Reading Mutations at a Helical Interface: A Small Binder Against a YCII-Related Protein

The target is a bacterial YCII-related domain-containing protein, and the binder is a small helical protein.

Target sequence: MSVYLYRLIPPRPDFPAGMTPAEGAAMQSHFAYWTGQMNRGSVIVYGPVPDPKGTWGIAVLTVGDEAQARTICAGDPAVTANAGFSFELIAMPHAIVRGDTANAS

Starting binder sequence: SERKELIKRLWLIVFIAMQHMGYRFSRILQRAEESGESEEEIEKIKEEKKRYEEAFPKLQELLRKLMEEEEEEEEEEEQ

Structure prediction before any mutation:
Amino acid sequence: MSVYLYRLIPPRPDFPAGMTPAEGAAMQSHFAYWTGQMNRGSVIVYGPVPDPKGTWGIAVLTVGDEAQARTICAGDPAVTANAGFSFELIAMPHAIVRGDTANAS
Amino acid sequence: SERKELIKRLWLIVFIAMQHMGYRFSRILQRAEESGESEEEIEKIKEEKKRYEEAFPKLQELLRKLMEEEEEEEEEEEQ
């Protein structure tokens, strides 16, 4: 298993202030999507990051390879809605994960 | 203004609640299915989830109207 950092970048620095109905619907789908990924075991942690420079979203994935990570991230309803969201995906080849059986010995 | 900043904070609070309620209902449904609850009981949980999900757009619309009112009041005071 490999670890990837997903960073969701909202359309403006003060998001979610001024959130439109379309943006709100996309965010409800986005939350359901990542909850589903967590329940499948593909995600260690996800949620909003209240950065003083502007709130953004994080998910840390544990998946088989980069192609799987890209497929999951490209499927995010926040991205597919074409509402001005973008994302970054960054490999974490040196990540230490709580409960990793390879490192528990 | 202080009122504008409060409205922005309420948007963030509602946004966070959307995520947390979605996760909470996912967990409740998972446990109900694992313990073999009836289809009738599972449907009751889904209806409650739907009621919460329908409230979030209404809360967002209320916050939008409050911000528009605050901006209109500021424009009138500036003339």

Every structure described here is computed, and so is every outcome: a change in binding means that a structure prediction model rates the interface of that variant higher or lower, not that anyone has measured it.

Trial 1 makes K8V + F15V, both on helix 1 of the binder. The double mutant is expected to be a much weaker binder than the starting design, which remains the baseline. In the baseline, K8 lies against A17 of the target, while the binder's F15 fills a pocket formed by the target's F15, P16, M19, M27 and F31. The model cannot place either valine with confidence, so their new contacts are unknown. A likely reason for the drop is that valine is far smaller than phenylalanine and has no aromatic ring, but the two mutations are not separated here.

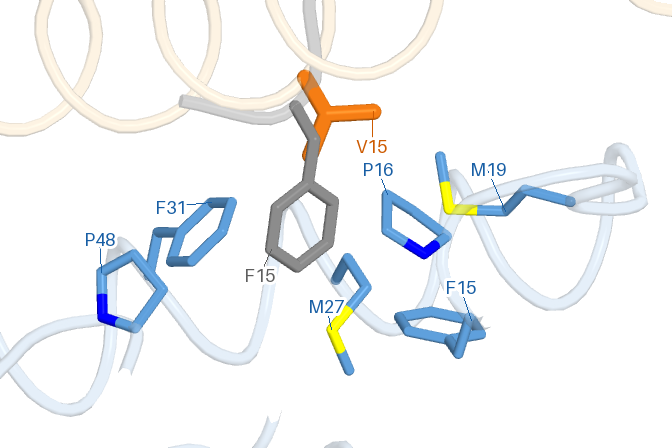
Binder mutation F15V, laid onto the earlier design's pose, near target residues F15, P16, M19, M27, F31 and P48; the old side chain is gray, the new one orange and the target's residues blue. In every panel, a dashed line is a polar contact in that particular model; only those that persist from model to model count as bonds in the text.

Trial 2 makes Y23H, further along helix 1. Predicted binding is about the same, and the baseline stays. Y23 rests against T35 on a target helix. H23 keeps that contact and adds a hydrogen bond to the same T35. Both side chains are aromatic rings with some polar character, which may be why the swap is tolerated. The extra hydrogen bond brings no visible gain by itself.

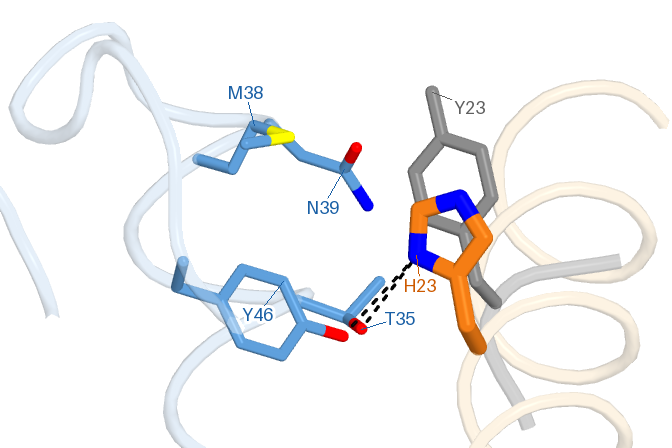
Binder mutation Y23H near target residues T35, M38, N39 and Y46.

Trial 3 makes W11M + M18V on helix 1, together with P57L on helix 2. This variant is expected to be a weaker binder, so the baseline does not change. W11 covers P16, A17 and G18 in a target loop, and M18 touches M27, Q28 and F31 on the target's helices. P57 has no steady contact with the target. None of the three new side chains is placed confidently, so the structure does not show which contacts survive. Both helix 1 mutations reduce side-chain size, which may cost some contact, yet the trial cannot say which of the three mutations matters.

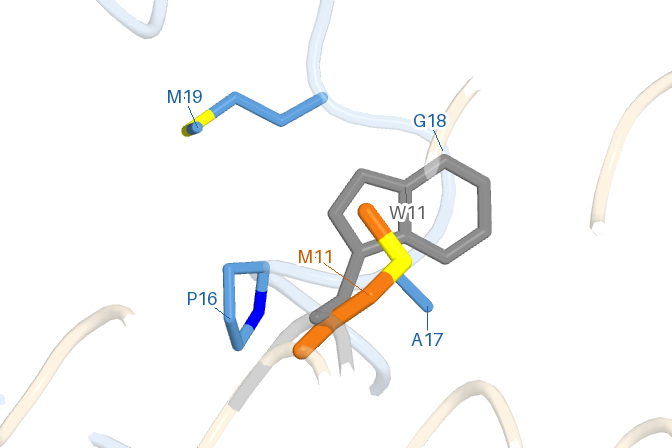
Binder mutation W11M near target residues P16, A17, G18 and M19.

Trial 4 makes W11A + F15Y, both on helix 1. The model sees no real difference in binding, and the baseline is kept. A11 makes only slight contact with P16 and A17, so most of what W11 provided there is gone. Y15 touches all five target residues that the binder's F15 touched. Elsewhere, R64 on helix 2 now reaches G18. Tyrosine keeps the aromatic ring, which probably helps it hold the pocket. Since the mutations come together, a small loss from one could be hidden by a small gain from the other.

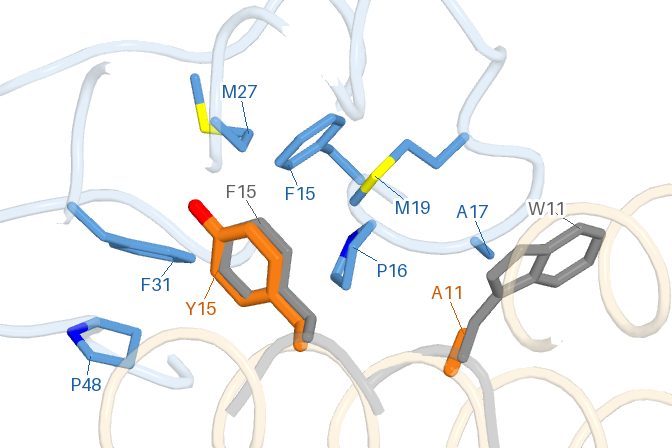
Binder mutations F15Y and W11A near target residues F15, P16, A17, M19, M27, F31 and P48.

Trial 5 makes S26K, near the end of helix 1. It is expected to be a much weaker binder, and the baseline stands. S26 forms a hydrogen bond to N39 of the target. The model gives no reliable position for K26, so the fate of that bond is uncertain. This is a single mutation, so the predicted loss belongs to it alone. Lysine is long and positively charged where serine is small and neutral, and one or both of those differences may be poorly suited to this spot.

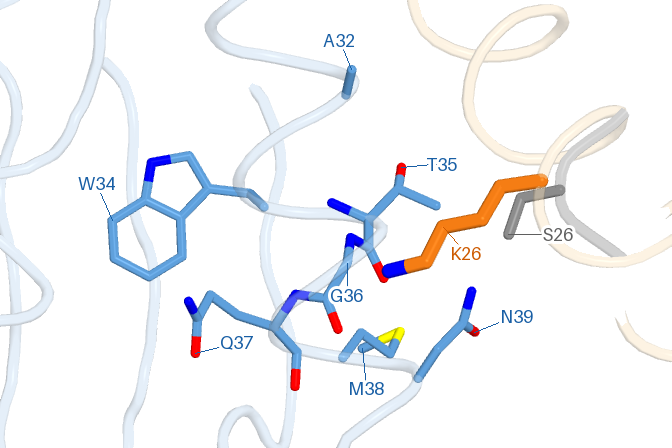
Binder mutation S26K, laid onto the earlier design's pose, near target residues A32, W34, T35, G36, Q37, M38 and N39.

Trial 6 makes W11S + Q30Y on helix 1. The pair is expected to be a stronger binder, and it becomes the new baseline. S11 gives up the contacts with P16 and G18 and keeps only A17. Q30 made slight contact with N39, and Y30 makes no steady contact at all. R64 again settles against G18, as it did when position 11 became alanine. The contacts at the mutated positions shrink, so they do not explain the improvement. What can be said is that a large aromatic side chain at position 11 is not needed for a good prediction.

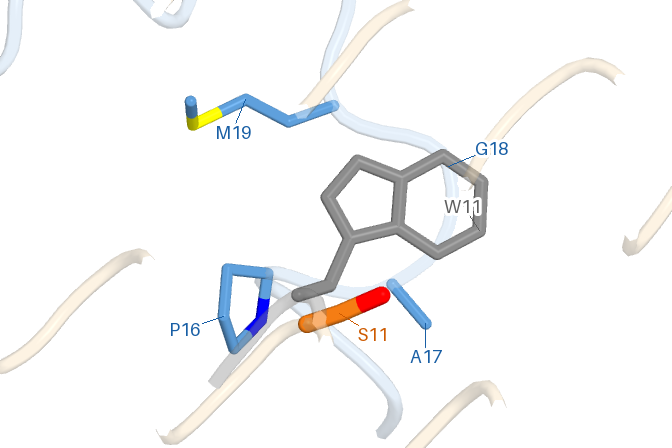
Binder mutation W11S near target residues P16, A17, G18 and M19.

Trial 7 makes E71R on helix 2. Predicted binding is essentially unchanged, and the baseline stays. E71 has no steady contact with the target, whereas R71 forms a salt bridge with D14 in a target loop. The opposite charges of arginine and aspartate make that pairing sensible. Even so, the new contact does not translate into a better prediction, a reminder that one more interaction on the model is not automatically a gain.

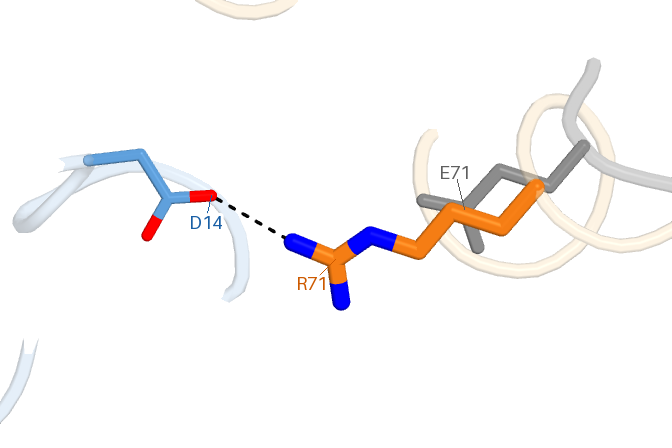
Binder mutation E71R near target residue D14.

Trial 8 makes Q19M + Y23H on helix 1 and Y52A on helix 2. The triple mutant is expected to be a stronger binder and becomes the baseline. M19 of the binder touches F31 and P48, just as Q19 did, but with a less polar side chain, which may suit those two nonpolar neighbors better. H23 hydrogen-bonds to T35 and Y46 and still rests on T35, though it leaves M38. Position 52 has no steady target contact before or after. Nearby, R27 gains T35 and the binder's M18 loses M27. Y23H made no difference alone in the starting design, but the share of each mutation here remains open.

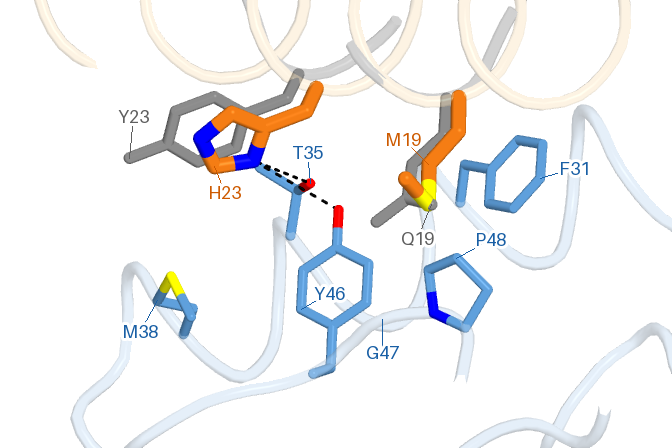
Binder mutations Y23H and Q19M near target residues F31, T35, M38, Y46, G47 and P48.

Trial 9 makes L12Y + H23Y + S26N, all on helix 1. The result is about level with the baseline, which is retained. Y12 stays against P16, as L12 did. Y23 keeps its contact with T35 but loses the hydrogen bonds to T35 and Y46. N26 holds on to T35, which S26 already touched, and also reaches A32. R27 lets go of T35. Gains and losses may simply balance, and the three mutations cannot be scored one by one.

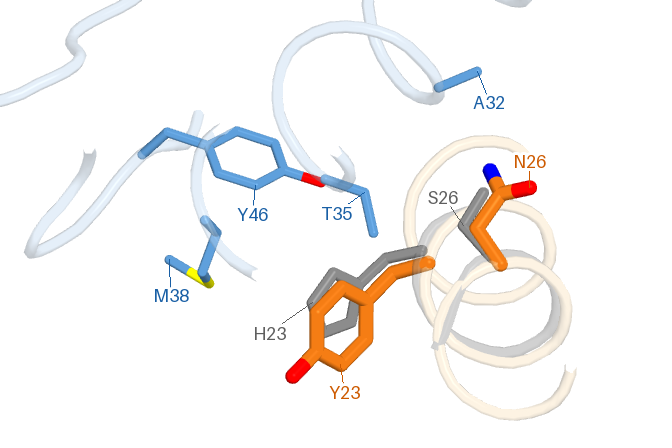
Binder mutations H23Y and S26N near target residues A32, T35, M38 and Y46.

Trial 10 makes F15I on helix 1. It is expected to be a much weaker binder, and the baseline holds. I15 still touches P16, M19, M27 and F31, but no longer the target's F15. R27 also loses T35. Several new contacts appear: S11 with P16, the binder's M18 with M27, and the binder's M19 with Y46. They do not make up for the change. Because this mutation stands alone, it isolates the point: isoleucine is nonpolar like phenylalanine, so the missing aromatic ring is a plausible cause.

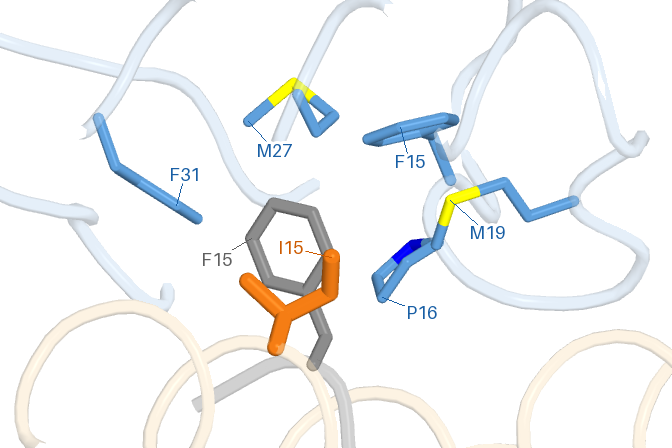
Binder mutation F15I near target residues F15, P16, M19, M27 and F31.

Trial 11 makes L12V + F15M on helix 1. This pair is expected to be a weaker binder, so the baseline carries on. V12 keeps the contact with P16. M15 holds the target's F15, P16, M19 and F31 but loses M27. K8 loses A17, while S11 gains P16 and the binder's M18 gains M27. Methionine is nonpolar and fairly long, but it has no ring, which may again be the weakness. The smaller side chain at position 12 could also contribute.

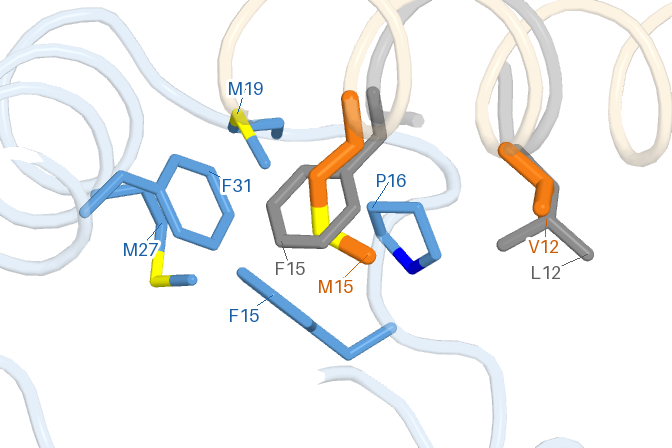
Binder mutations F15M and L12V near target residues F15, P16, M19, M27 and F31.

Trial 12 makes S26E on helix 1. A much stronger binder is expected, and this variant is the new baseline. E26 keeps the contact with T35 and adds A32, while H23 loses its hydrogen bond to Y46. As a single mutation, it earns the whole predicted gain. The contacts alone do not account for its size, since N26 reached the same two target residues without a net benefit in its trial. Charge may matter: the positive lysine is predicted to do badly here and the negative glutamate well, although the two were tried in different baselines.

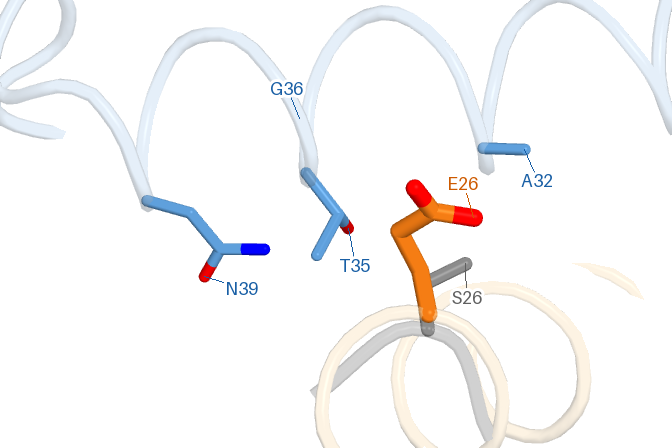
Binder mutation S26E near target residues A32, T35, G36 and N39.

Trial 13 makes F15H on helix 1 + E53Q on helix 2. The variant is expected to be a weaker binder, and the baseline is unchanged. H15 touches the same five target residues as the binder's F15. Q53 forms a hydrogen bond from its backbone to Q28, where E53 had only slight contact. The binder's M18 trades the target's M19 for M27. The list of contacts therefore does not explain the drop. One possibility is that histidine, though aromatic, is too polar for this largely nonpolar pocket, but E53Q may share the blame.

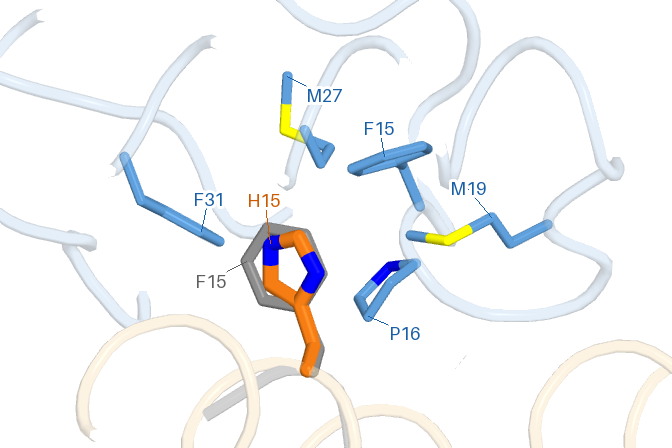
Binder mutation F15H near target residues F15, P16, M19, M27 and F31.

Trial 14 makes F56Y + R64F, both on helix 2. It is expected to be a weaker binder, leaving the baseline in place. Position 56 makes the same slight contact with Q28 as either residue. R64 rests against G18, while F64 shifts to T20 and P21. The binder's M18 again exchanges the target's M19 for M27. Replacing a charged, flexible side chain with a nonpolar ring may not suit this edge of the interface, though the two mutations are not tested apart.

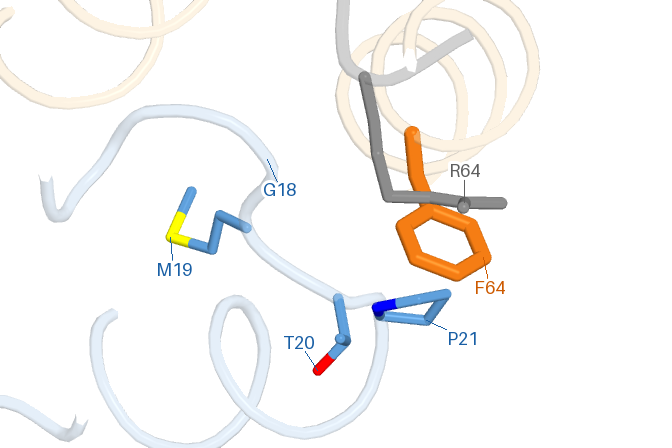
Binder mutation R64F near target residues G18, M19, T20 and P21.

Trial 15 makes G22I on helix 1 + P57L on helix 2. The pair is expected to be a stronger binder and becomes the baseline. G22 has no steady target contact, while I22 reaches Q28, F31 and A32. P57 only grazes Q28, while L57 sits against both G24 and Q28. Around them, E53 gains a backbone hydrogen bond to Q28 and rests on it, and E61 gains P21, while the binder's M18 loses the target's M19. The added nonpolar surface probably helps. P57L was also part of the weaker triple mutant in trial 3, so its own effect is unsettled.

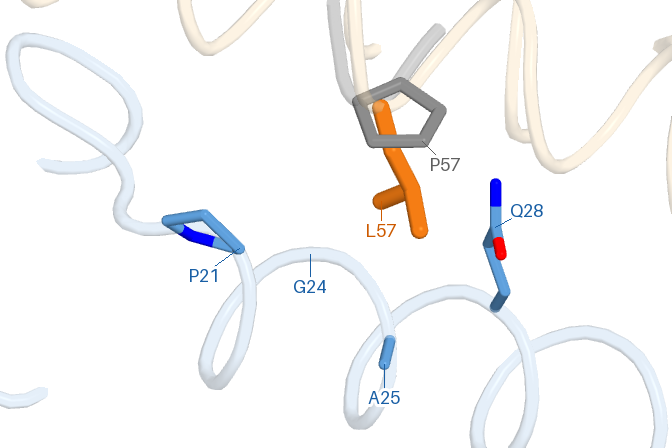
Binder mutation P57L near target residues P21, G24, A25 and Q28.

Trial 16 makes R31K at the end of helix 1. No meaningful change in binding is predicted, and the baseline stays. Neither R31 nor K31 has a steady contact with the target, and both carry a positive charge. A neutral result fits a conservative swap outside the main contact surface.

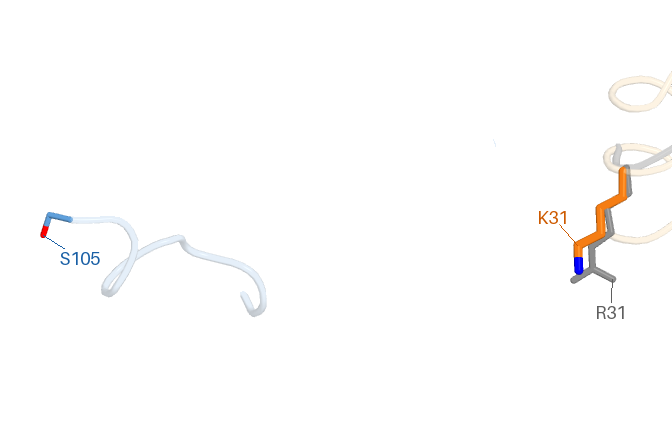
Binder mutation R31K near target residue S105.

Trial 17 makes F15L + I22Y on helix 1. A much weaker binder is expected, and the baseline remains. L15 keeps P16, M19, M27 and F31 but loses the target's F15, the same loss seen with isoleucine. Y22 touches the same three residues as I22. H23 loses both its hydrogen bond to T35 and its contact there, and R27 loses T35 too. New contacts from S11 to P16, L12 to T55 and I16 to P48 do not compensate. The missing ring at position 15 is a likely contributor, but tyrosine at 22 cannot be cleared.

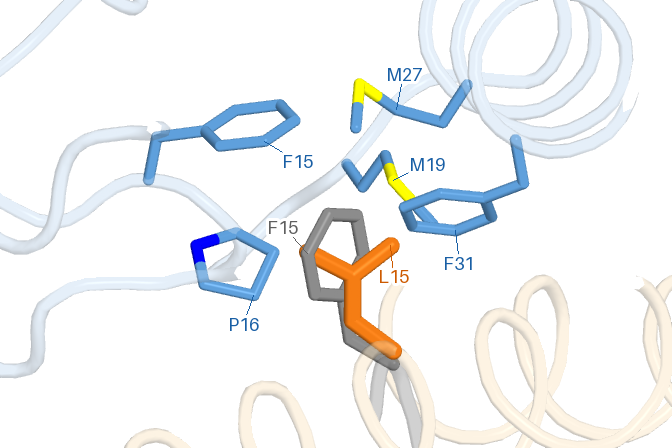
Binder mutation F15L near target residues F15, P16, M19, M27 and F31.

Trial 18 makes L12W on helix 1. Predicted binding is about equal to the baseline, which is kept. L12 touches only P16. W12 keeps that and spreads to P48, P50 and T55. Tryptophan's large ring system can cover more surface, yet the wider reach earns nothing in the prediction, and the contacts do not show why.

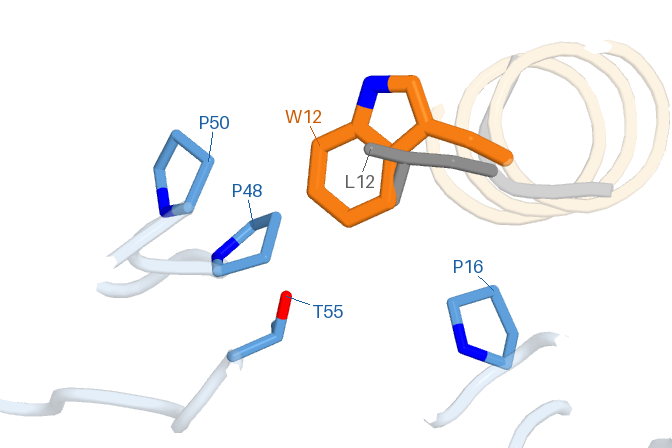
Binder mutation L12W near target residues P16, P48, P50 and T55.

Trial 19 makes K8L + I22N on helix 1 and E53L on helix 2. The triple mutant is expected to be a much weaker binder, and the baseline stands. L8 barely reaches A17. N22 uses its side chain to hydrogen-bond to the backbone of Q28 and still touches F31, but loses A32. L53 keeps both the backbone hydrogen bond to Q28 and the contact with it. On helix 2, E61 loses P21 and R64 loses T20. Placing a polar side chain at position 22 may be part of the problem, though the three mutations are not separated.

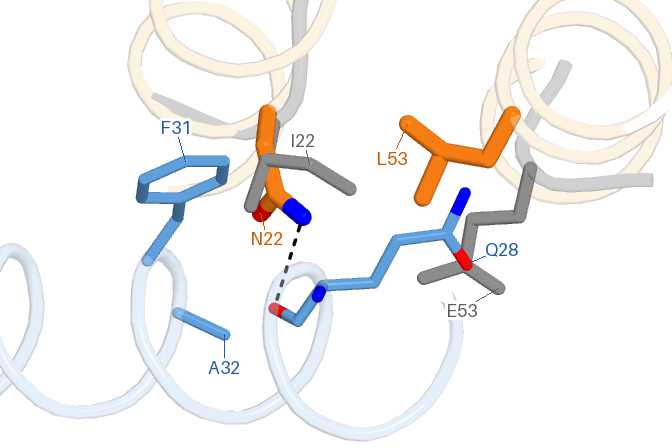
Binder mutations I22N and E53L near target residues Q28, F31 and A32.

The best design overall is the one from trial 15. It carries W11S, Q19M, G22I, Y23H, S26E, Q30Y, Y52A and P57L, and it is expected to be a much stronger binder than the starting design.

Final binder sequence: SERKELIKRLSLIVFIAMMHMIHRFERILYRAEESGESEEEIEKIKEEKKRAEEAFLKLQELLRKLMEEEEEEEEEEEQ

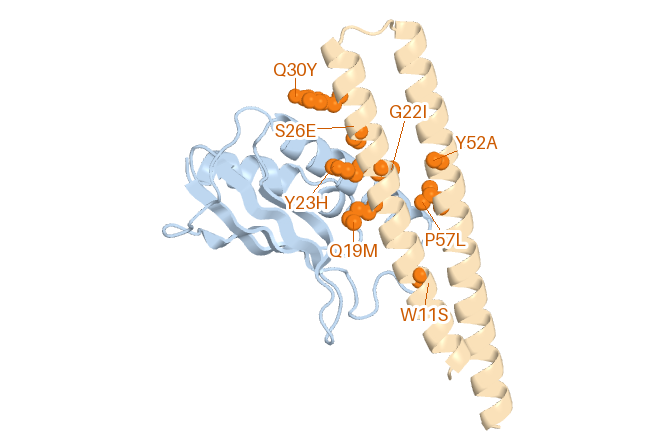
The whole final complex, with the target in pale blue, the binder in pale orange and the side chains that differ from the start shown as orange spheres.

What the predictions favor for this target is a helix 1 that presents an aromatic anchor, a mostly nonpolar middle and a negative charge further along, with helix 2 in support. The anchor is the binder's position 15, set among the target's F15, P16, M19, M27 and F31. Phenylalanine is the safest choice. Tyrosine appears tolerable, though it was tried only alongside W11A. Isoleucine alone is predicted to be much worse, and every variant with valine, leucine, methionine or histidine there also does worse, with partners that may share the blame.

Position 26, beside A32 and T35, favors glutamate and disfavors lysine, both tested as single mutations. Position 22, facing Q28, F31 and A32, seems to welcome a nonpolar side chain such as isoleucine, and position 57, near G24 and Q28, a leucine. Those two improved the prediction only as a pair. Asparagine at 22 looks risky, with the same caution about its partners.

Other positions are more forgiving. Position 12 needs only to meet P16, and a larger side chain there brings no gain. Position 23 accepts tyrosine or histidine against T35. Position 11 can be small, and methionine at 19 fits beside F31 and P48, although neither has been isolated. K8 near A17 and R64 near G18, M19 and T20 are best left alone, since the variants that change them all do worse, always in company. Finally, extra contacts are a poor guide by themselves: the salt bridge to D14 and the broad reach of W12 both leave predicted binding where it was.